The surface covered by this binder lies on thioredoxin from Tremellales and is made mostly of loops, bordered by parts of helices and a short stretch of strand.

Target sequence: MPLSKSFRIATNTVRFARSVHSSPVARDHFLNANREVFEKRALDANSSKPLLVDFTASWCGPCKILGPMLQRLTTPDTPYDLMTVDVDENNALAAEYKVSAVPFVVGFKNGKPVDKFIGMLPEAKVKAFLESL

Starting minibinder, 94 residues: GSSDFSGLSEEERFELGVKYLADAFYRLYKKLHPGKKISLKEFVEKMKELLKKMKGKSVEELARAIKKKFGLKELSDEEMVELAESYYYLLYEQ

Here is the predicted structure of the unmutated complex.
Amino acid sequence: MPLSKSFRIATNTVRFARSVHSSPVARDHFLNANREVFEKRALDANSSKPLLVDFTASWCGPCKILGPMLQRLTTPDTPYDLMTVDVDENNALAAEYKVSAVPFVVGFKNGKPVDKFIGMLPEAKVKAFLESL
Amino acid sequence: GSSDFSGLSEEERFELGVKYLADAFYRLYKKLHPGKKISLKEFVEKMKELLKKMKGKSVEELARAIKKKFGLKELSDEEMVELAESYYYLLYEQ
């Protein structure tokens, strides 16, 4: 079911539009990020808000389940942000983080990777992962 | 449950778990075996053949078998166990 009229209208789209009618809230979702976006947000030493970086791929079945779950768990009213990075479009970046399989999720805090998990997890375990960051 | 598969038969859950594990490793497999031209569908079938033989084995045994069968050298043993564990109950439980 699409989000029909909330300020989260562009559900899977990160937009930093200059707007006269909506808050340009720092997006907690940086979907399909490239290296430049990754470096500005994930490596920002001044950002204490934990960020999940989901290394993903379009052909990956479990990624299609985990992705929406991560989005629900990182809405703006939570202490967490989310970024997704397509490994086929960002091969060098994925290699830097030794992404060996997908989904591959890395938690960042204060500009540094602090923990990770690989594969699909049930929601309770993803929540525990977030709380441990 | 975030992954409620109760509407699927045991066979359907197994097939889904096979697909999910194959999806997880397909990119790595192709990277490590560049001379092999294998489609994702073919890779899924090879994974299925292995996973049928592993019913009743531990997560650790399953992880080792997958890593060895597909030559996934860049994946640590710990990472392989983590991935196998992600889908173990989908594959073999209920």
């Amino acid at each position: 079911m699409p989000l029909s009229k909330s300020f989260r209208i562009a559900t899977n789209t990160v937009r930093f539009a200059r707007s006269v009618h909506s808050s340009p809230v720092a997006r907690d979702h940086f979907l399909n990020a490239n290296r430049e976006v990754f470096e500005k947000r994930a490596l920002d030493a001044n950002s204490s808000k934990p960020l999940l970086v989901d290394f993903t791929a379009s052909w990956c079945g479990p990624c299609k389940i985990l992705g929406p779950m991560l989005q629900r768990l990182t809405t703006p009213d939570t202490p967490y942000d989310l970024m997704t990075v397509d490994v086929d479009e960002n091969n060098a970046l994925a290699a830097e983080y030794k992404v060996s399989a997908v989904p591959f999720v890395v938690g960042f805090k204060n500009g540094k990777p602090v923990d990770k998990f690989i594969g699909m997890l049930p929601e309770a375990k993803v929540k525990a992962f977030l709380e441990s960051l | 449950g975030s992954s409620d598969f109760s509407g699927l038969s045991e066979e359907e859950r197994f097939e889904l778990g096979v697909k999910y594990l194959a999806d997880a490793f397909y990119r790595l497999y192709k990277k490590l075996h560049p001379g092999k031209k294998i489609s994702l569908k073919e890779f899924v079938e090879k994974m299925k053949e292995l996973l049928k033989k592993m019913k009743g084995k531990s997560v650790e045994e399953l992880a080792r078998a997958i890593k060895k069968k597909f030559g996934l050298k860049e994946l640590s043993d710990e990472e392989m166990v983590e991935l196998a564990e992600s889908y173990y109950y989908l594959l073999y439980e209920q």

Every structure and outcome here is a computed prediction, not a laboratory measurement. Each round makes replacements in the best binder so far, called the reference.

Q: The starting design has no reliable placement on the target. Suppose D23N+L83Q is introduced, in helices 1 and 4. What happens to binding?

A: It is predicted to weaken. The variant also lacks a reliable placement, so no contacts explain the decline.

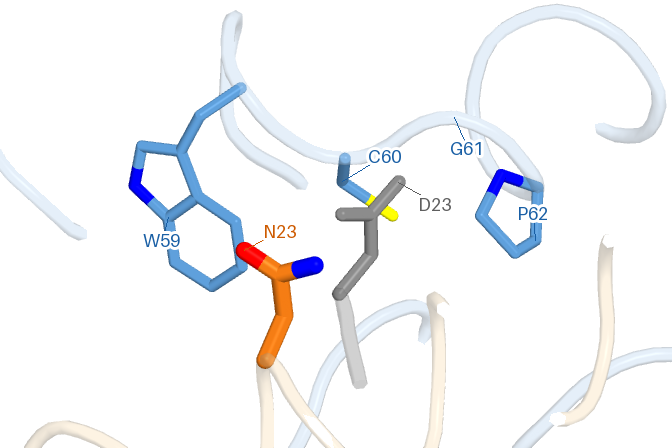
D23N is shown with the old side chain gray, the new one orange, and target W59, C60, G61 and P62 blue. Only one of the repeated predictions is pictured each time, with dashes for its possible hydrogen bonds; some don't hold up in repeat predictions, and the text doesn't count them.

Q: S2L+E82V changes a loop residue and a helix 4 residue, neither with known contacts. Which word describes the predicted effect on binding?

A: Decline. The binder's position remains uncertain, and the two replacements cannot be judged separately.

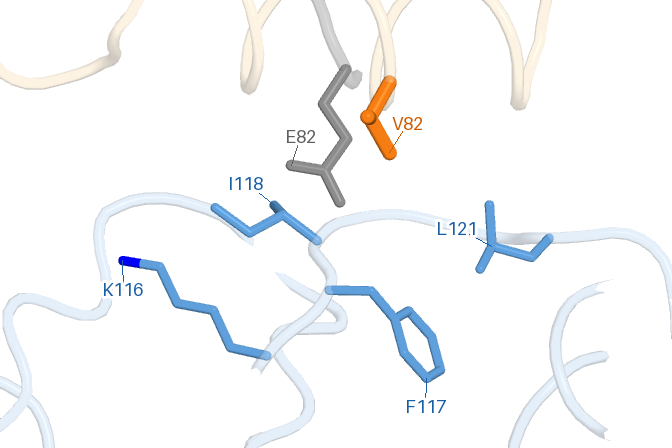
E82V is shown with target K116, F117, I118 and L121.

Q: A24S adds a hydroxyl to helix 1 of the still unplaced binder. Gain, loss or wash?

A: A large predicted gain, and this becomes the reference. The binder now docks, with S24 making two hydrogen bonds to the backbone of target V102, one through its own backbone and one through its side chain. A small polar residue probably lets the helix approach this loop closely and fasten to it.

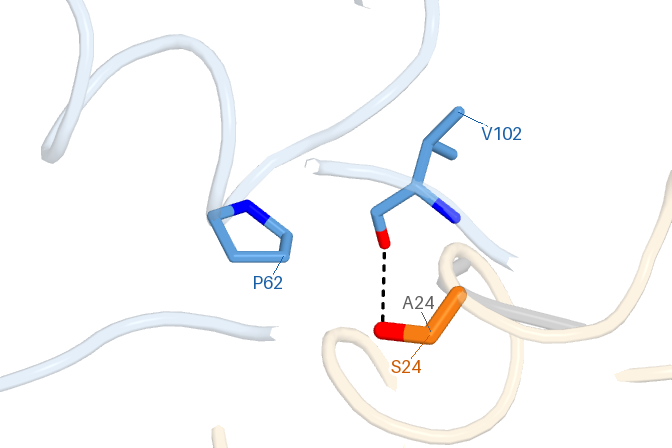
A24S is shown with target P62 and V102.

Q: K19 in helix 1 only grazes target W59. How should K19Y rank against the reference?

A: Far below it in predicted binding, with no dependable docking. The ring may be too bulky or the charge useful, but so slight a contact does not explain the loss.

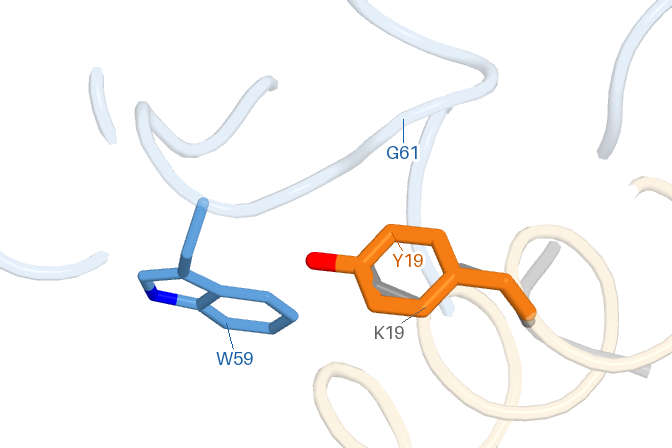
K19Y, laid onto the earlier design's pose, is shown with target W59 and G61.

Q: R27 in helix 1 lies against target W59 and V87, forms a salt bridge with D88 and hydrogen-bonds to N91. Does binding go down with R27E?

A: Yes, the predicted drop is large, and the docking becomes uncertain. Glutamate probably covers less of this patch while placing a negative charge near target D88.

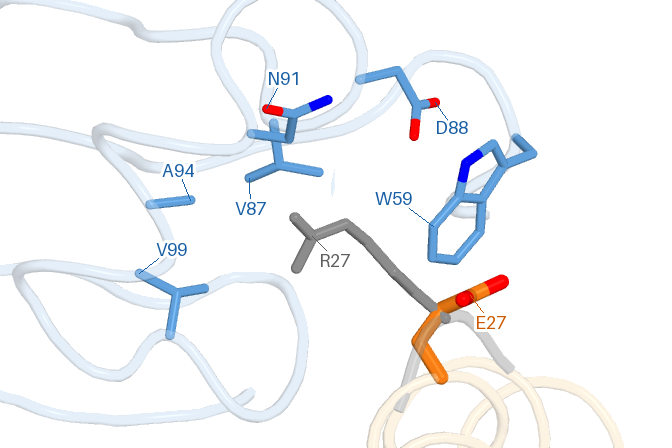
R27E is shown with target W59, V87, D88 and N91.

Q: Y20 in helix 1 rests on target G61, P62, I65 and M120, while R27 holds the patch just described. What would Y20M+R27Q do to binding?

A: It is expected to weaken greatly. M20 reaches only target P62 and I65, Q27 only W59, and binder Y87 loses its hydrogen bond to the target M120 backbone. Reduced coverage at either position could be responsible.

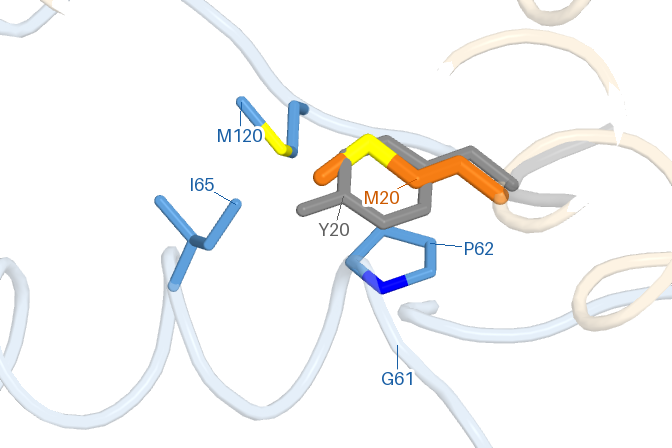
Y20M is shown with target G61, P62, I65 and M120.

Q: Y20K alone replaces the ring that spans target G61, P62, I65 and M120. In brief, what is the predicted consequence?

A: Steep decline. No clear binding mode remains. A flexible, charged lysine is probably a poor substitute for a ring on this largely nonpolar surface.

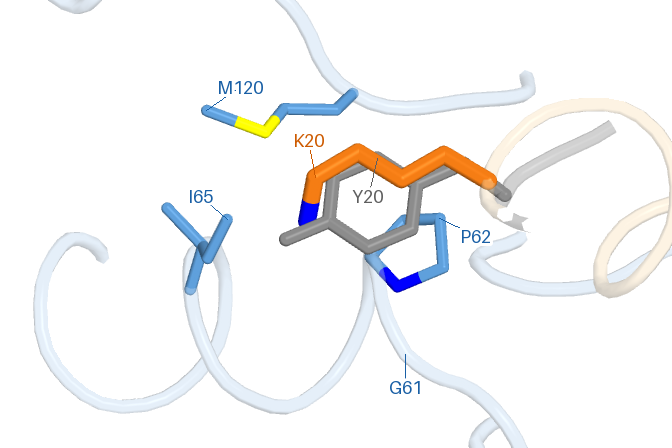
Y20K is shown with target G61, P62, I65 and M120.

Q: S24 hydrogen-bonds to target V102, and L83 in helix 4 touches target A101 and I118. Is S24A+L83F a gain, a loss or a wash?

A: A large predicted loss, leaving the binder unplaced. Undoing the serine that brought docking could be enough to explain this, so little is learned about phenylalanine.

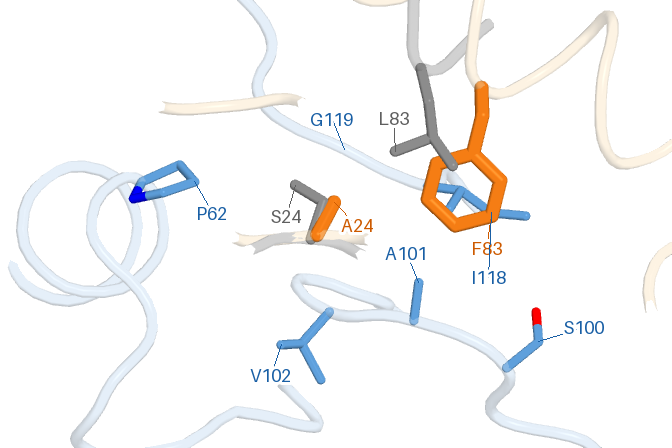
S24A+L83F is shown with target P62, A101, V102 and I118.

Q: Y87 in helix 4 shares target P62 and M120 with binder Y20 and hydrogen-bonds to the M120 backbone. Where does Y20S+Y87F rank?

A: Far below the reference in predicted binding. Both new residues touch only target P62. Binder F5 picks up target M120, but F25 leaves target A101 and R27 loses its bond to target N91. Removing a ring at 20 and a hydroxyl at 87 may both cost something.

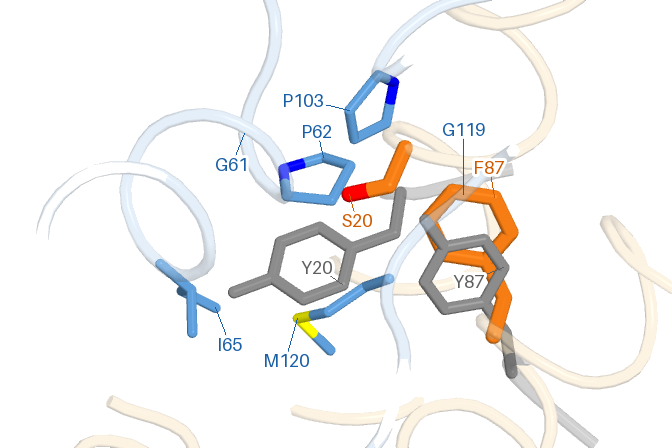
Y20S+Y87F is shown with target G61, P62, I65 and M120.

Q: S24P replaces the serine bonded twice to target V102. Does binding fall?

A: Yes, sharply in the prediction, and the binder has no settled position. Proline lacks both the hydroxyl and the backbone NH and can bend a helix, so it probably spoils this close fit.

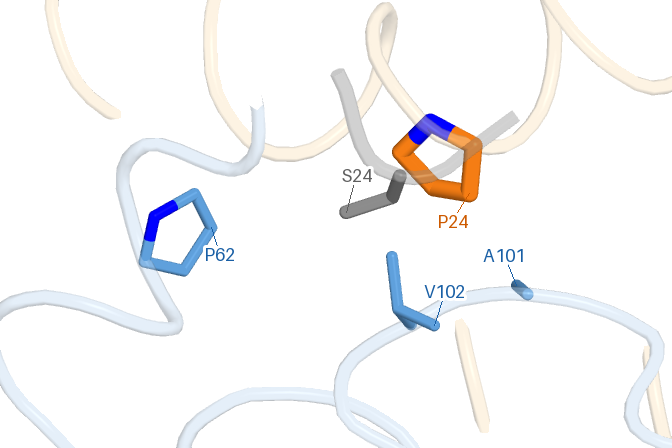
S24P is shown with target P62, A101 and V102.

Q: S86 in helix 4 hydrogen-bonds to the backbone of target M120. Suppose S86E is introduced: what happens to binding?

A: Little change is predicted, and the reference stays. Glutamate gives up that bond but touches target L121 and forms a salt bridge with K125, apparently an even trade.

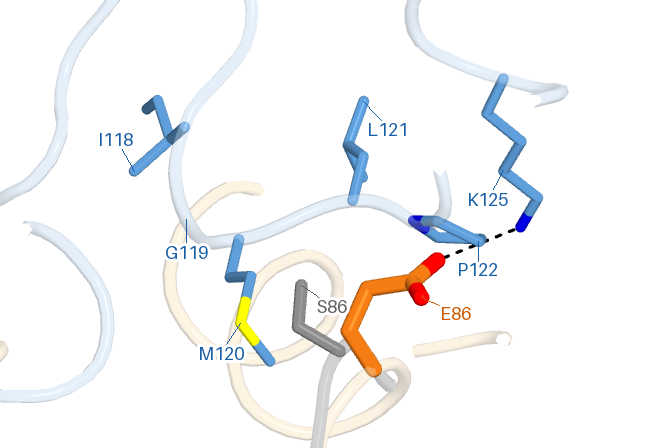
S86E is shown with target M120, L121 and K125.

Q: D23 in helix 1 meets target W59 and C60 and hydrogen-bonds to the G61 backbone. What sums up the predicted effect of D23N alone?

A: Severe decline, with no trustworthy placement. The two side chains are similar in size, which suggests that charge matters: a carboxylate is a stronger partner for a backbone NH than a neutral amide is.

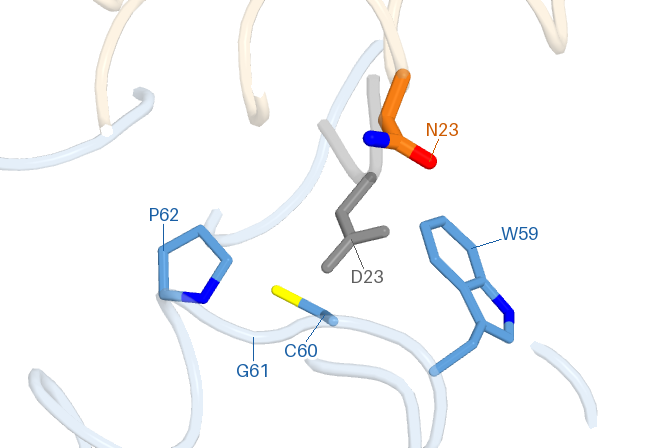
D23N is shown with target W59, C60, G61 and P62.

Q: R27W replaces the arginine that contacts target W59, V87, D88 and N91. Gain, loss or wash?

A: A large predicted gain, and it is carried forward. Tryptophan lies against target W59, V87, N91, A94 and V99 and hydrogen-bonds to the V87 backbone. The salt bridge proves dispensable, probably because a broad ring with an NH donor fills this patch better than arginine or glutamate.

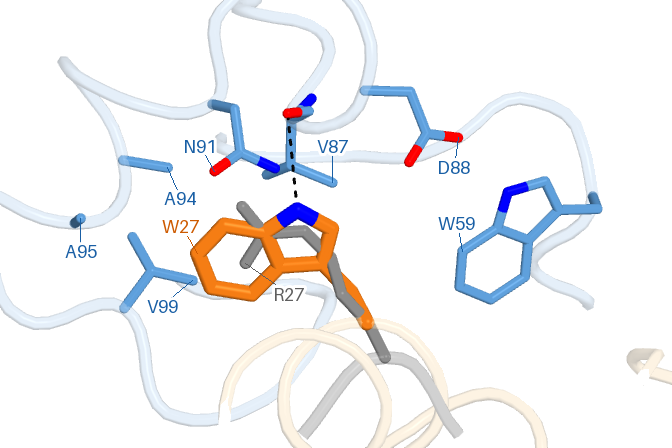
R27W is shown with target W59, V87, N91, A94 and V99.

Q: F25 in helix 1 sits against target A101. How should F25Y rank?

A: Level with the reference in predicted binding, so it is not kept. Tyrosine retains the contact, and its hydroxyl seems to add little. Binder E79 loses a hydrogen bond to target S100 at no evident cost.

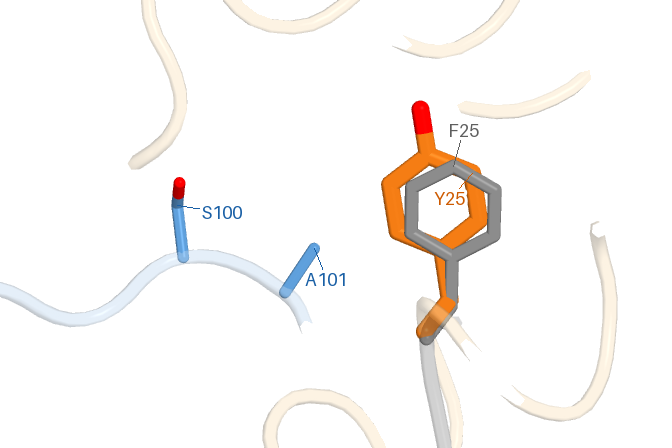
F25Y is shown with target S100 and A101.

Q: L83I reshapes the side chain touching target A101 and I118. Does binding go down?

A: No, it is predicted to stay about level, and the reference stands. Isoleucine keeps only target I118, and the bond from binder E79 to target S100 again disappears. Neither lost contact seems essential.

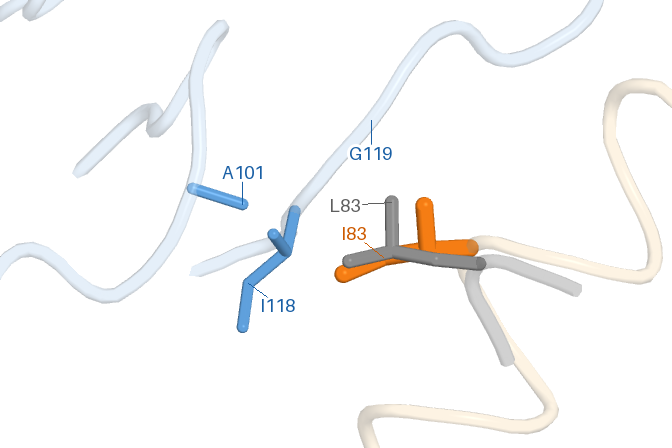
L83I is shown with target A101, I118 and G119.

Q: L83N+E93D changes the same leucine, along with a loop residue that has no lasting target contact. What would happen to binding?

A: It is predicted to improve, and both replacements are kept. N83 still touches target A101 and I118, while D93 has no steady partner. Binder K31 now meets target A95 and S86 settles against target G119 and M120, although E79 loses its bond to target S100. Asparagine may let helix 4 seat better, but its share is not isolated.

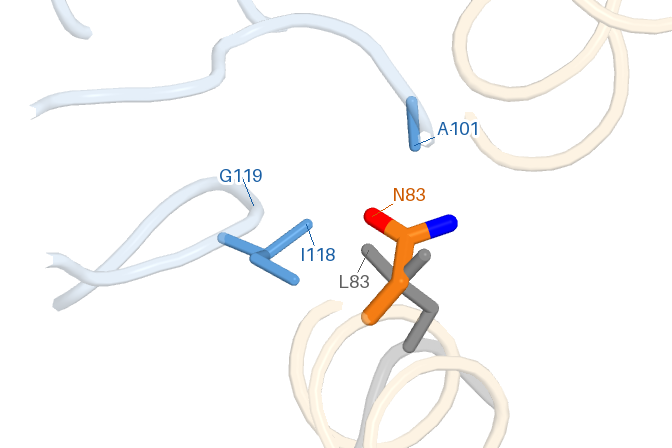
L83N is shown with target A101, I118 and G119.

Q: Loop residue F5 brushes target I65, and N83 contacts target A101 and I118. In short, what is predicted for F5Y+N83R?

A: A large decline, with no clear docking. Arginine may be too long for a site that accepts leucine, isoleucine and asparagine, though the tyrosine could also contribute.

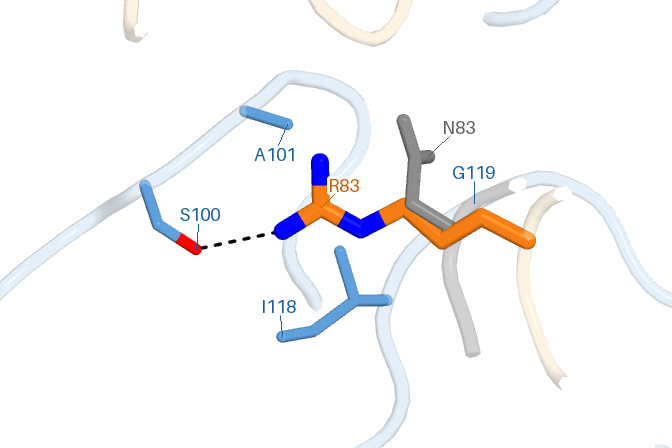
N83R is shown with target S100, A101, I118 and G119.

Q: K30 in helix 1 scarcely reaches target D88, and loop residue L75 leans on target S100. Is K30Y+L75R a gain, a loss or a wash?

A: A predicted wash, so the reference stays. Y30 finds no steady partner. R75 touches target K98 and S100 and hydrogen-bonds to the K98 and V99 backbones, while binder E79 regains its bond to target S100. These bonds may merely replace ones made with water.

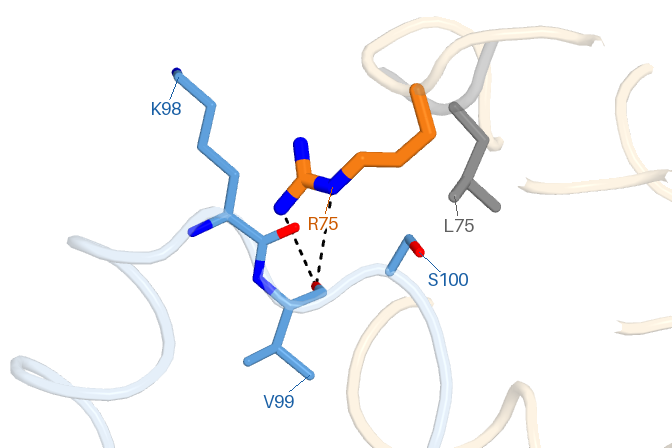
L75R is shown with target K98, V99 and S100.

The best design overall carries A24S+R27W+L83N+E93D and is predicted to bind far better than the start.

Final sequence: GSSDFSGLSEEERFELGVKYLADSFYWLYKKLHPGKKISLKEFVEKMKELLKKMKGKSVEELARAIKKKFGLKELSDEEMVENAESYYYLLYDQ

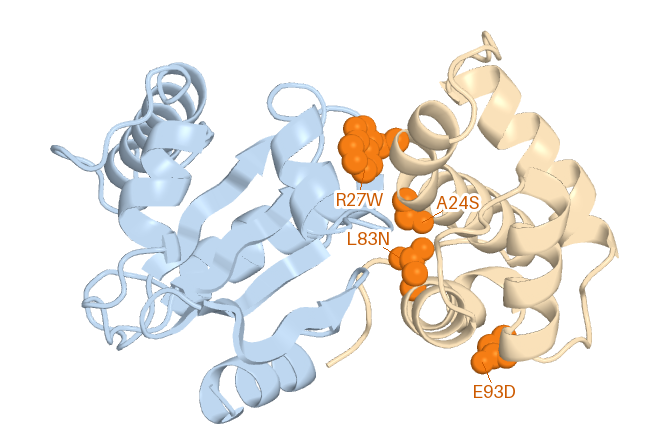
The final complex is shown with the target pale blue, the binder pale orange, and side chains that differ from the start as orange spheres.

Against this target, the predictions favor a binder whose helix 1 combines aromatic packing with hydrogen bonds to the target's backbone. That means tyrosine at 20 over target P62, I65 and M120, aspartate at 23 for target G61, a small serine at 24 against target V102, and tryptophan at 27 among target W59, V87 and V99.

Helix 4 covers target I118 through M120. A medium-sized residue suits position 83, with asparagine favored in the company of E93D. Position 86 accepts serine or glutamate, and Y87 supplies another bond to the target's backbone, though it is never tested alone.

The predictions argue against tyrosine at 19, lysine at 20, asparagine at 23, alanine or proline at 24 and glutamate at 27, and less certainly against bulky residues at 83. Extra salt bridges and hydrogen bonds around the edge bring no clear predicted benefit.